# Substitutions in a nanobody designed against RsfS

The target is the bacterial ribosomal silencing factor RsfS.

Target sequence: MTQIHDPVRLTPQELARLAAETAADAMATDIQVLDLTRFTPFFDLFVVCTADNTRQLRALVTHLSEALDEAGATQLRVEGEPETGWVILDYGSVVIHLFTPDQRSYYRLEEHWASAPRVLVIQ

Starting nanobody, numbered sequentially rather than by an antibody scheme: EVQLVESGGGLVQPGRSLTLSCAASGSIFILDIMGWYRQAPGKQRELVAAILIFSTLYADSVKGRFTISRDNAKNSIYLQMNSLRPEDTALYYCARFGPSDSDVAYWGQGTQVTVSS

Structure prediction before any mutation:
């Protein structure tokens, strides 16, 4: 198994923590980091955050993207549009889900992954 | 609860294309792993392709020929099958994976694909 040896490259857990803290600083709420390593081969961690509305969601997407780029993370893709109320930022092993409140409630991502450990929670 | 209904199978000549569809009755949860399995006569069921949000996995035997996709507006996933070969002949199932990496929670009834001259 190949290990990462670049001293400036974030581990998945470091990246997820940075994303969660950056989101909290940008006034996102109900932030959870879910550990998926025992549940799926696709991803290690989900970071789930709520922005108050689609305007704030758009700003959060930009702020997170800029902060994580400055930290050396590579964004593989962005899925969804802020006006839909759900945007996904794909960093490979870490996937960040940004919701408006009504879309957070509608999809209930936490329920689908109820058995996944929460390794970080910010109210 | 989600029920899965496959369609689009049929008899086709080698080298042709088919598109399989899987429609969900009820909400499709884009956060669930969805995929296609197939089972040829006398063989074990095998994963063909899977999708979670935007991430995809393909069996080596179909890479470059098959493409899985999702249409949230139609509550559906698709399998575009190009350059079909006789060995692609199988019953194709749509599947929704459970929260465990070892379990498939829901299966469709299957749609037959037969590739023959």
């Amino acid at each position: 198994m190949t290990q990462i040896h670049d001293p400036v490259r974030l581990t998945p857990q470091e990246l997820a923590r940075l994303a969660a803290e950056t989101a909290a600083d940008a006034m996102a709420t109900d932030i959870q980091v879910l550990d998926l390593t025992r549940f799926t081969p696709f991803f290690d961690l989900f970071v789930v955050c709520t922005a108050d509305n689609t305007r704030q969601l758009r700003a959060l997407v930009t702020h997170l993207s800029e902060a994580l780029d400055e930290a050396g993370a590579t964004q593989l893709r962005v899925e969804g549009e802020p006006e839909t109320g759900w945007v996904i930022l794909d960093y490979g092993s870490v996937v960040i889900h940004l919701f408006t409140p009504d879309q957070r409630s509608y999809y209930r991502l936490e329920e689908h992954w109820a058995s996944a450990p929460r390794v970080l929670v910010i109210q | 609860e989600v029920q899965l209904v496959e369609s689009g199978g049929g008899l086709v000549q080698p080298g042709r294309s088919l598109t399989l569809s899987c429609a969900a009755s009820g909400s499709i949860f884009i956060l669930d792993i969805m995929g296609w399995y197939r089972q040829a006569p006398g063989k074990q069921r095998e994963l063909v392709a899977a999708i979670l949000i935007f991430s995809t996995l393909y069996a080596d035997s179909v890479k470059g020929r098959f493409t899985i996709s999702r249409d949230n507006a139609k509550n559906s996933i698709y399998l575009q099958m190009n350059s079909l070969r006789p060995e692609d002949t199988a019953l194709y199932y749509c599947a929704r994976f459970g929260p465990s990496d070892s379990d498939v929670a829901y299966w469709g009834q299957g749609t037959q694909v037969t590739v023959s001259s």

All structures and outcomes here reflect a prediction model's view of the interface, not laboratory measurements.

## CDR2 and the neighbouring loops

In round 1, the binder receives Ile53→Val and Phe54→Arg in CDR2, and will likely bind the target worse. Phe54 originally rests against the target's strand residues Arg77, Glu79, Ile88 and Asp90, while Ile53 grazes target Ile88 and His97. The variant cannot be placed reliably, so loss of the aromatic ring is only a possible explanation. The starting design remains the current lead.

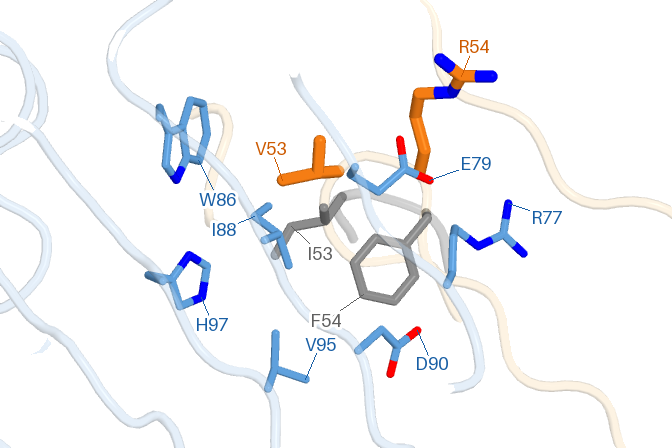
Ile53→Val and Phe54→Arg near target Arg77, Glu79, Ile88 and Asp90, with old side chains in gray, new ones in orange and target residues in blue. Dashes in these pictures mark polar contacts in a single prediction; the description keeps to bonds found in a majority of the models.

For the Leu52→Tyr variant of round 2, the prediction is about the same binding. The CDR2 leucine lies against target loop residues Phe42 and Phe43. Tyrosine keeps these contacts, reaches target Phe46 and Trp113, and hydrogen-bonds to the latter. The added contacts bring no evident benefit, and the substitution is set aside.

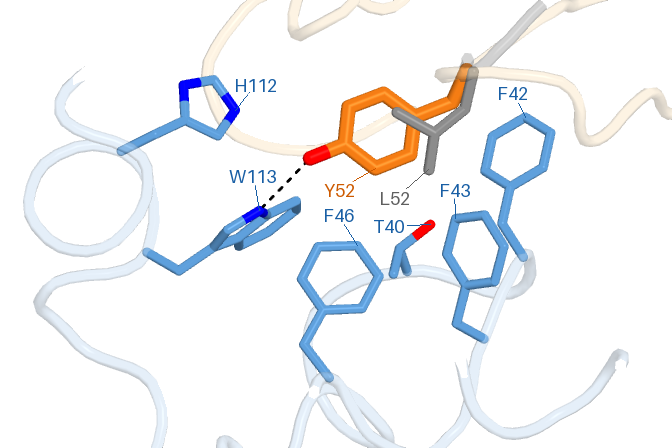
Leu52→Tyr among target Phe42, Phe43, Phe46 and Trp113.

As a result of Phe29→Ser in CDR1 and Leu57→Lys in CDR2, predicted affinity holds in round 3. Neither residue at position 29 contacts the target consistently. Lys57 retains contact with target Phe42, adds Phe43 and hydrogen-bonds to the Gly92 backbone. The binder also shifts: its Leu52 trades target Phe42 for Phe46, and its Leu31 leaves target Trp86. Gains and losses may cancel, and neither substitution is kept.

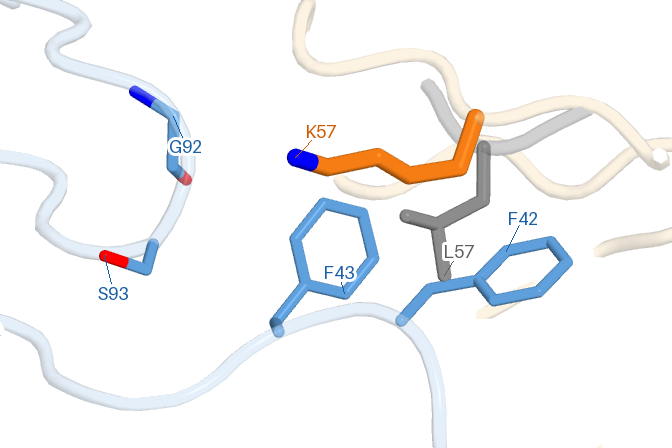
Leu57→Lys near target Phe42, Phe43 and Gly92, with the old binder superimposed on the new pose.

Swapped into the current lead in round 4, Asp101→Thr leaves modelled binding essentially unaltered. This CDR3 position loosens its contact with target Phe39, suggesting that the contact contributes little here. Asp101 stays.

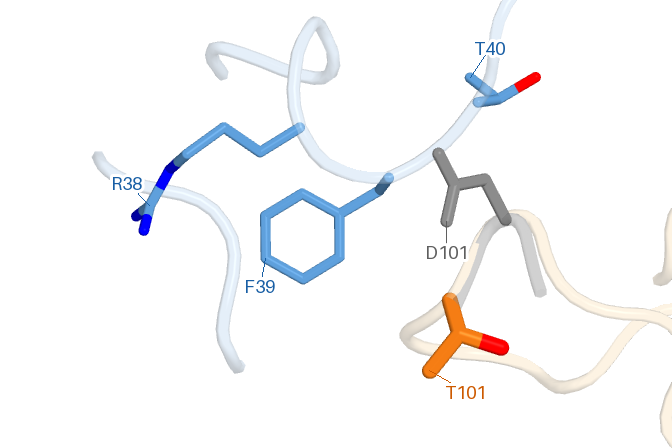
Asp101→Thr beside target Arg38, Phe39 and Thr40.

## CDR2 at target Phe42, Phe43 and Asp90

Given Leu52→Tyr and Ser55→Arg in round 5, the binder is expected to bind far better. Tyr52 again hydrogen-bonds to target Trp113. Where Ser55 simply touches target Phe42 and Phe43, Arg55 also forms a salt bridge with target Asp90 and hydrogen-bonds to the backbone of Phe42 and Gly92. Its long side chain ends in a flat, charged group well suited to engaging a carboxylate and backbone carbonyls together. Binder Leu31 loses contact with target Trp86.

Because Tyr52 alone is neutral, the gain points to Arg55, although it may depend on having the tyrosine nearby. This variant becomes the current lead.

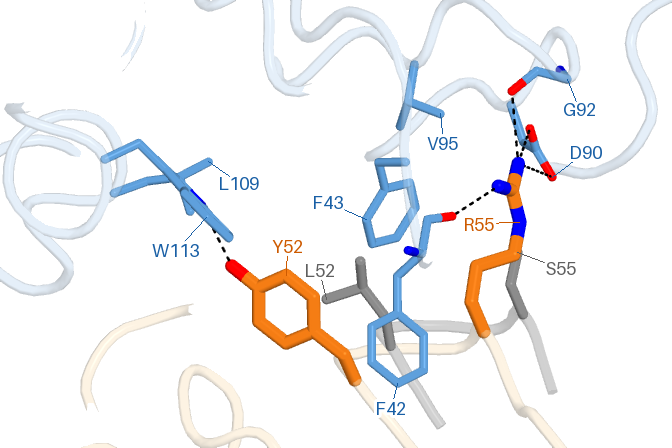
Leu52→Tyr and Ser55→Arg with target Phe42, Phe43, Asp90, Gly92 and Trp113.

For the Ile51→Asn variant of round 6, the prediction is weaker binding. Either side chain only brushes target Phe42, so the contacts do not explain the result. The hydrophobic isoleucine may support the base of CDR2, and it is retained.

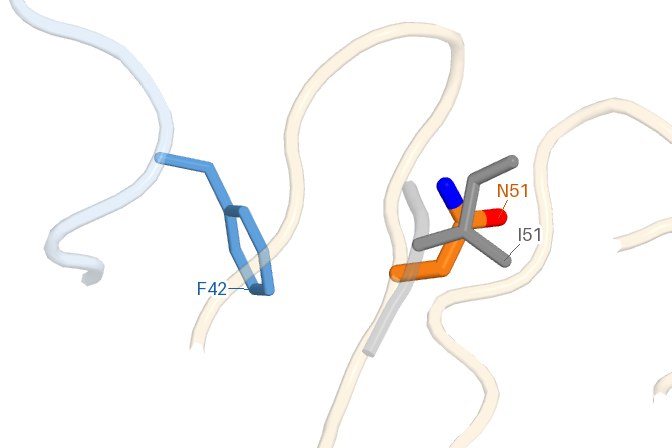
Ile51→Asn near target Phe42.

As a result of Phe54→Tyr, computed affinity increases in round 7. The ring keeps its place against target Phe43, Arg77, Glu79, Ile88 and Asp90, and the new hydroxyl hydrogen-bonds to Asp90. That bond probably accounts for the gain, since tyrosine offers this partly charged surface a polar partner without giving up aromatic packing. Tyr54 joins the current lead.

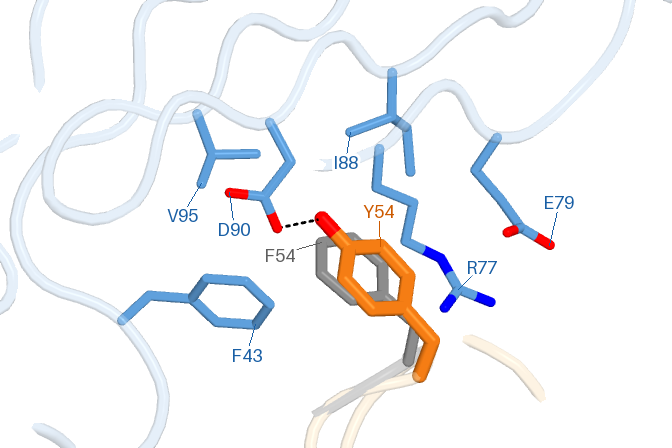
Phe54→Tyr against target Phe43, Arg77, Glu79, Ile88 and Asp90.

## CDR2 and CDR3 between target Asp90 and the Trp113 loop

Introduced into the current lead in round 8, Tyr54→Phe and Ser100→Asp impair predicted binding. Phe54 lacks the hydrogen bond to target Asp90. In CDR3, position 100 exchanges a hydrogen bond to the target's His112 backbone for bonds to the side chain and backbone of Ser115, and touches target Phe39 and Trp113. Reversing round 7 plausibly explains the decline, leaving the effect of Asp100 unresolved. The pair is not kept.

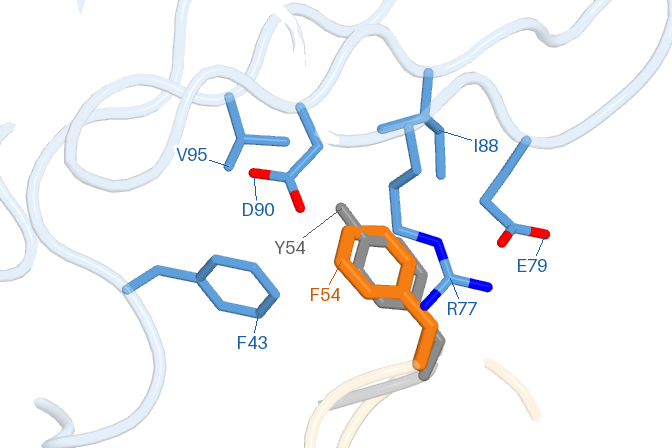
Tyr54→Phe near target Arg77, Glu79, Ile88 and Asp90.

If the binder is given Tyr54→Phe and Arg55→Lys, as in round 9, it will likely bind far worse. Phe54 gains contact with target Val95 but loses the hydrogen bond to Asp90. Lys55 stays against target Phe42 and Phe43, without arginine's salt bridge or backbone hydrogen bonds. Removing the polar links from both positions may explain the size of the drop. The current lead stands.

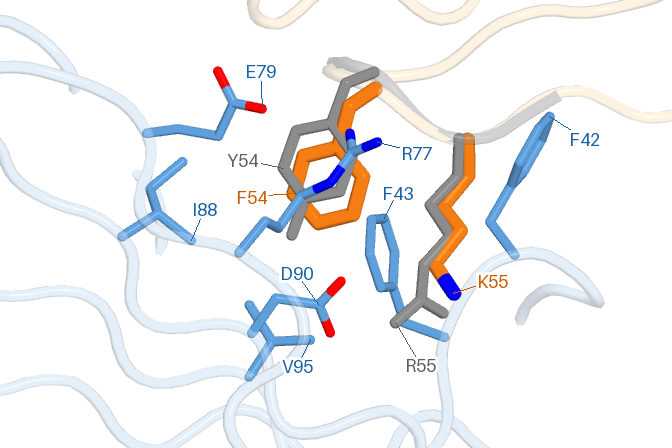
Tyr54→Phe and Arg55→Lys with target Phe42, Phe43, Asp90 and Val95.

For round 10's variant, Tyr52→Phe with Arg55→Lys, the prediction is much weaker binding. Phe52 remains among the target's aromatic residues and adds Phe46, but cannot hydrogen-bond to Trp113. Lys55 preserves the salt bridge to target Asp90 this time, though not the backbone bonds, and binder Ile53 loses contact with target Phe43. Packing and charge apparently cannot replace the missing hydrogen bonds, and neither substitution is adopted.

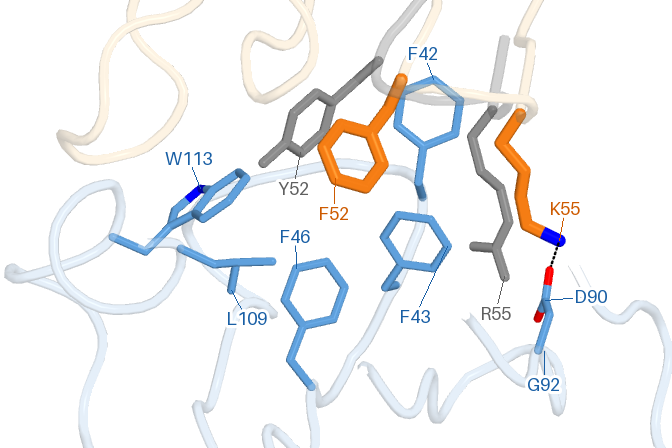
Tyr52→Phe and Arg55→Lys with target Phe42, Phe43, Asp90, Gly92 and Trp113.

As a result of Tyr52→Glu and Arg55→Leu, predicted affinity falls sharply in round 11. No dependable arrangement of the complex emerges, so the new contacts are unknown. Glutamate would presumably bring a charge into the target's aromatic patch, while leucine has no polar group to offer target Asp90 or the nearby backbone. The variant is discarded.

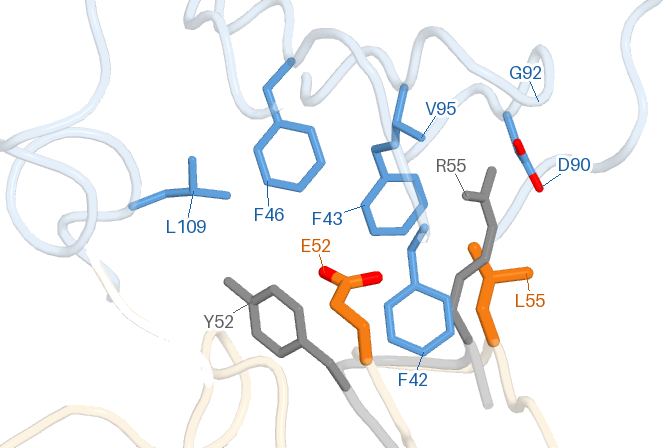
Tyr52→Glu and Arg55→Leu near target Phe42, Phe43, Phe46 and Asp90.

Swapped into the current lead in round 12, Tyr52→Arg and Tyr54→Val severely impair modelled binding. The binder's placement is again too uncertain for contacts to be read. The pair removes the rings and hydroxyls that engage target Trp113 and Asp90, a likely cause that cannot be apportioned between the positions. Both tyrosines stay.

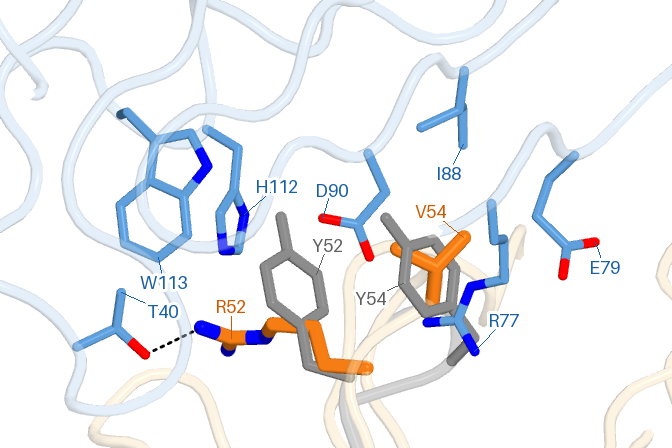
Tyr52→Arg and Tyr54→Val near target Arg77, Ile88, Asp90 and Trp113.

Given Arg55→Lys and Ser100→Tyr in round 13, the binder is expected to bind worse. Lys55 pairs with target Asp90 but lacks the backbone bonds to Phe42 and Gly92, and binder Ile53 parts from target Phe43. Tyr100 leans on target Trp113 and Ser115, giving up the bond to the His112 backbone. Every Lys55 variant loses arginine's backbone bonds and fares worse, suggesting that they matter, although lysine is never tested alone. The current lead is unchanged.

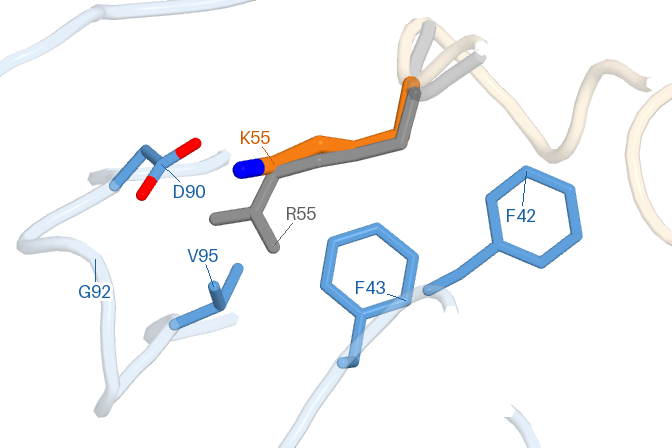
Arg55→Lys beside target Phe42, Phe43, Asp90 and Gly92.

For round 14's variant, Ile53→Leu with Ser100→Asp, the prediction is stronger binding. Leu53 keeps contact with target Phe43 and, perhaps because it branches farther from the backbone, also reaches Trp86. Asp100 gives up the bond to the target's His112 backbone, settles against Phe39 and Ser115, and hydrogen-bonds to Ser115. Either the added hydrophobic contact or the new polar one could be responsible, as neither substitution is isolated. Both enter the current lead.

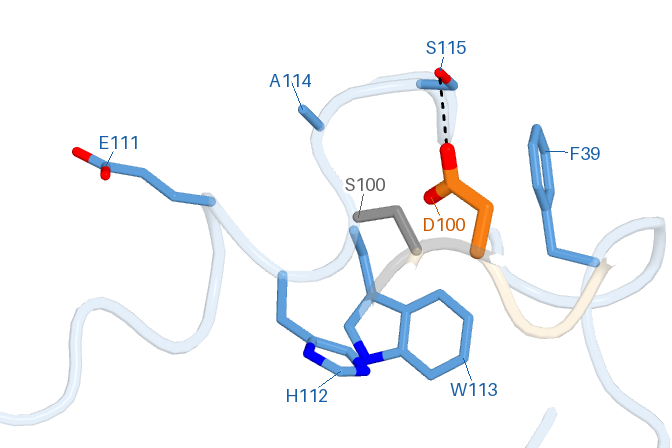
Ser100→Asp near target Phe39, His112, Trp113 and Ser115.

As a result of Arg55→Tyr and Asp101→Met, computed affinity decreases steeply in round 15. Tyr55 hydrogen-bonds to target Asp90 but supplies neither the salt bridge nor the backbone bonds. Met101 spreads across target Thr40, Pro41, Phe42 and Trp113, forfeiting the hydrogen bond that Asp101 now makes to Thr40. Binder Tyr52 gains target Phe46, but binder Ile33 and Ala50 leave target Phe42, and binder Leu53 leaves target Phe43. The new nonpolar contacts seem a poor exchange for these losses, and the variant is dropped.

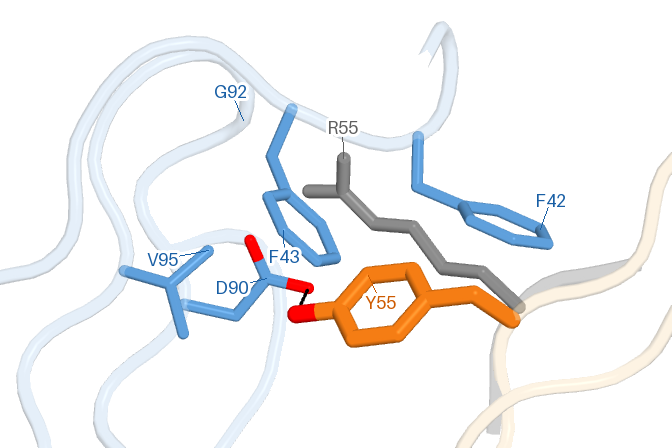
Arg55→Tyr beside target Phe42, Phe43, Asp90 and Gly92.

## The target's strand surface and the helix at Tyr106

Placed in the current lead in round 16, Tyr54→Leu greatly impairs predicted binding. Leucine still touches target Arg77, Glu79 and Asp90, but loses Phe43, Ile88 and the hydrogen bond to Asp90. Binder Ile33, Ala50 and Asp100 also separate from target Trp113, Phe42 and Phe39, respectively, although the binder's Leu31 backbone gains a hydrogen bond to target His112. This isolated substitution suggests that hydrophobicity is insufficient without tyrosine's reach and hydroxyl. Tyr54 is retained.

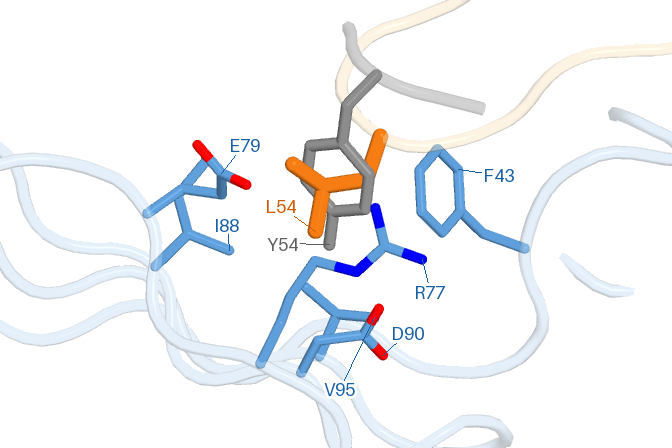
Tyr54→Leu with target Phe43, Arg77, Glu79, Ile88 and Asp90.

If the binder receives Tyr52→Phe and Tyr54→Arg, as in round 17, it is predicted to bind far worse. Phe52 contacts only target Phe43 and Phe46, and Arg54 only target Glu79. The binder moves, bringing its Leu31 onto target Leu109 and its Arg55 onto target Gly92. Meanwhile its Leu53 and Arg55 leave target Phe43, and its Asp100 leaves target Phe39. As in round 1, arginine seems a poor replacement for the ring despite the acidic residues nearby, though a second substitution confounds each case. The current lead stands.

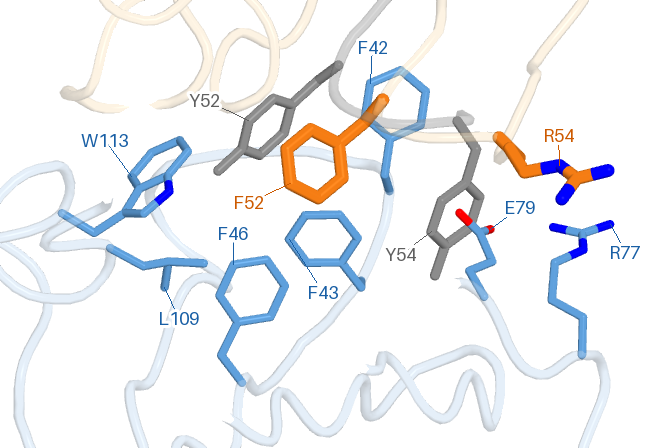
Tyr52→Phe and Tyr54→Arg with target Phe43, Phe46, Glu79 and Trp113.

For round 18's variant, Ile28→Leu in CDR1 with Thr56→Gln in CDR2, the prediction is about the same binding. Leucine, like isoleucine, rests on the target's helical Tyr106 and Tyr107, and position 56 still only skims target Phe42. The binder's Leu31 backbone gains a hydrogen bond to target His112, while its Ile33 loses target Trp113. The result is consistent with one conservative substitution and one peripheral one, and neither is kept.

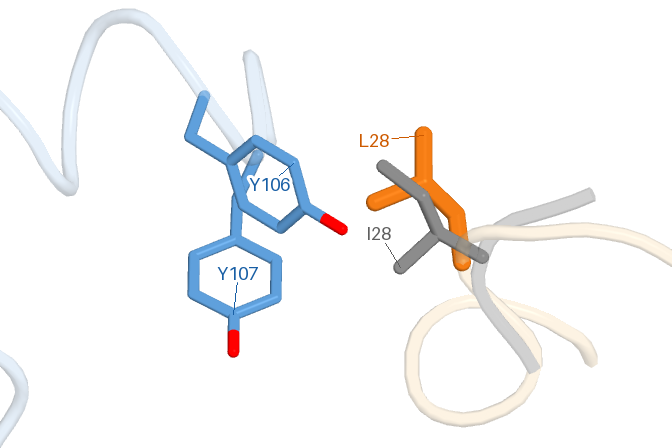
Ile28→Leu against target Tyr106 and Tyr107.

## The interface as a whole

The best design is the round 14 variant, which carries Leu52→Tyr, Ile53→Leu, Phe54→Tyr, Ser55→Arg and Ser100→Asp. It is predicted to bind far better than the start, and its interface is modelled with confidence.

Final sequence: EVQLVESGGGLVQPGRSLTLSCAASGSIFILDIMGWYRQAPGKQRELVAAIYLYRTLYADSVKGRFTISRDNAKNSIYLQMNSLRPEDTALYYCARFGPDDSDVAYWGQGTQVTVSS

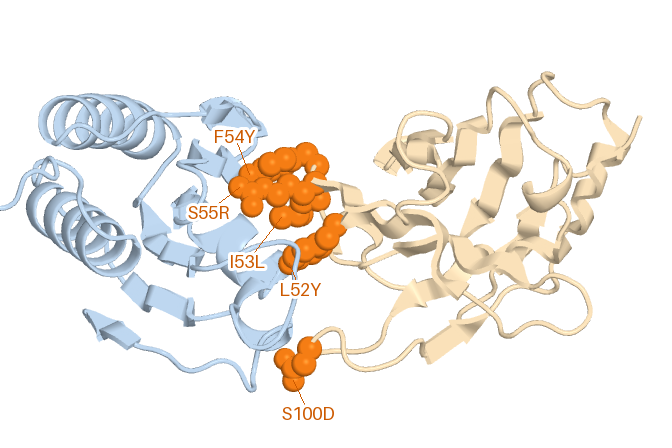
The final complex, with the target in pale blue, the binder in pale orange and side chains that differ from the start as orange spheres.

The predictions favor a CDR2 that covers the target's Phe42–Phe43 loop while making specific polar contacts around it. The strongest support is for tyrosine at binder position 54, lying across the target's strands and hydrogen-bonding to Asp90, and arginine at 55, linking target Asp90 with the backbone of Phe42 and Gly92. Tyrosine at 52 suits the aromatic patch and bonds to target Trp113, although it brings no gain alone. Leucine at 53 and aspartate at 100 are favored as a pair, reaching target Trp86 and Ser115, respectively.

Around this core, binder Ile28, Ile30 and Leu31 provide hydrophobic contact with target Tyr107. Binder positions 28, 29, 56 and 57 tolerate the substitutions tried, as does 101 with threonine in the starting design. The predictions disfavor asparagine at 51 and leucine at 54, along with every tested combination that removes Arg55, Tyr52 or the ring at 54. More broadly, they weigh against trading the polar contacts of CDR2 for extra packing or for a side chain that merely has the matching charge.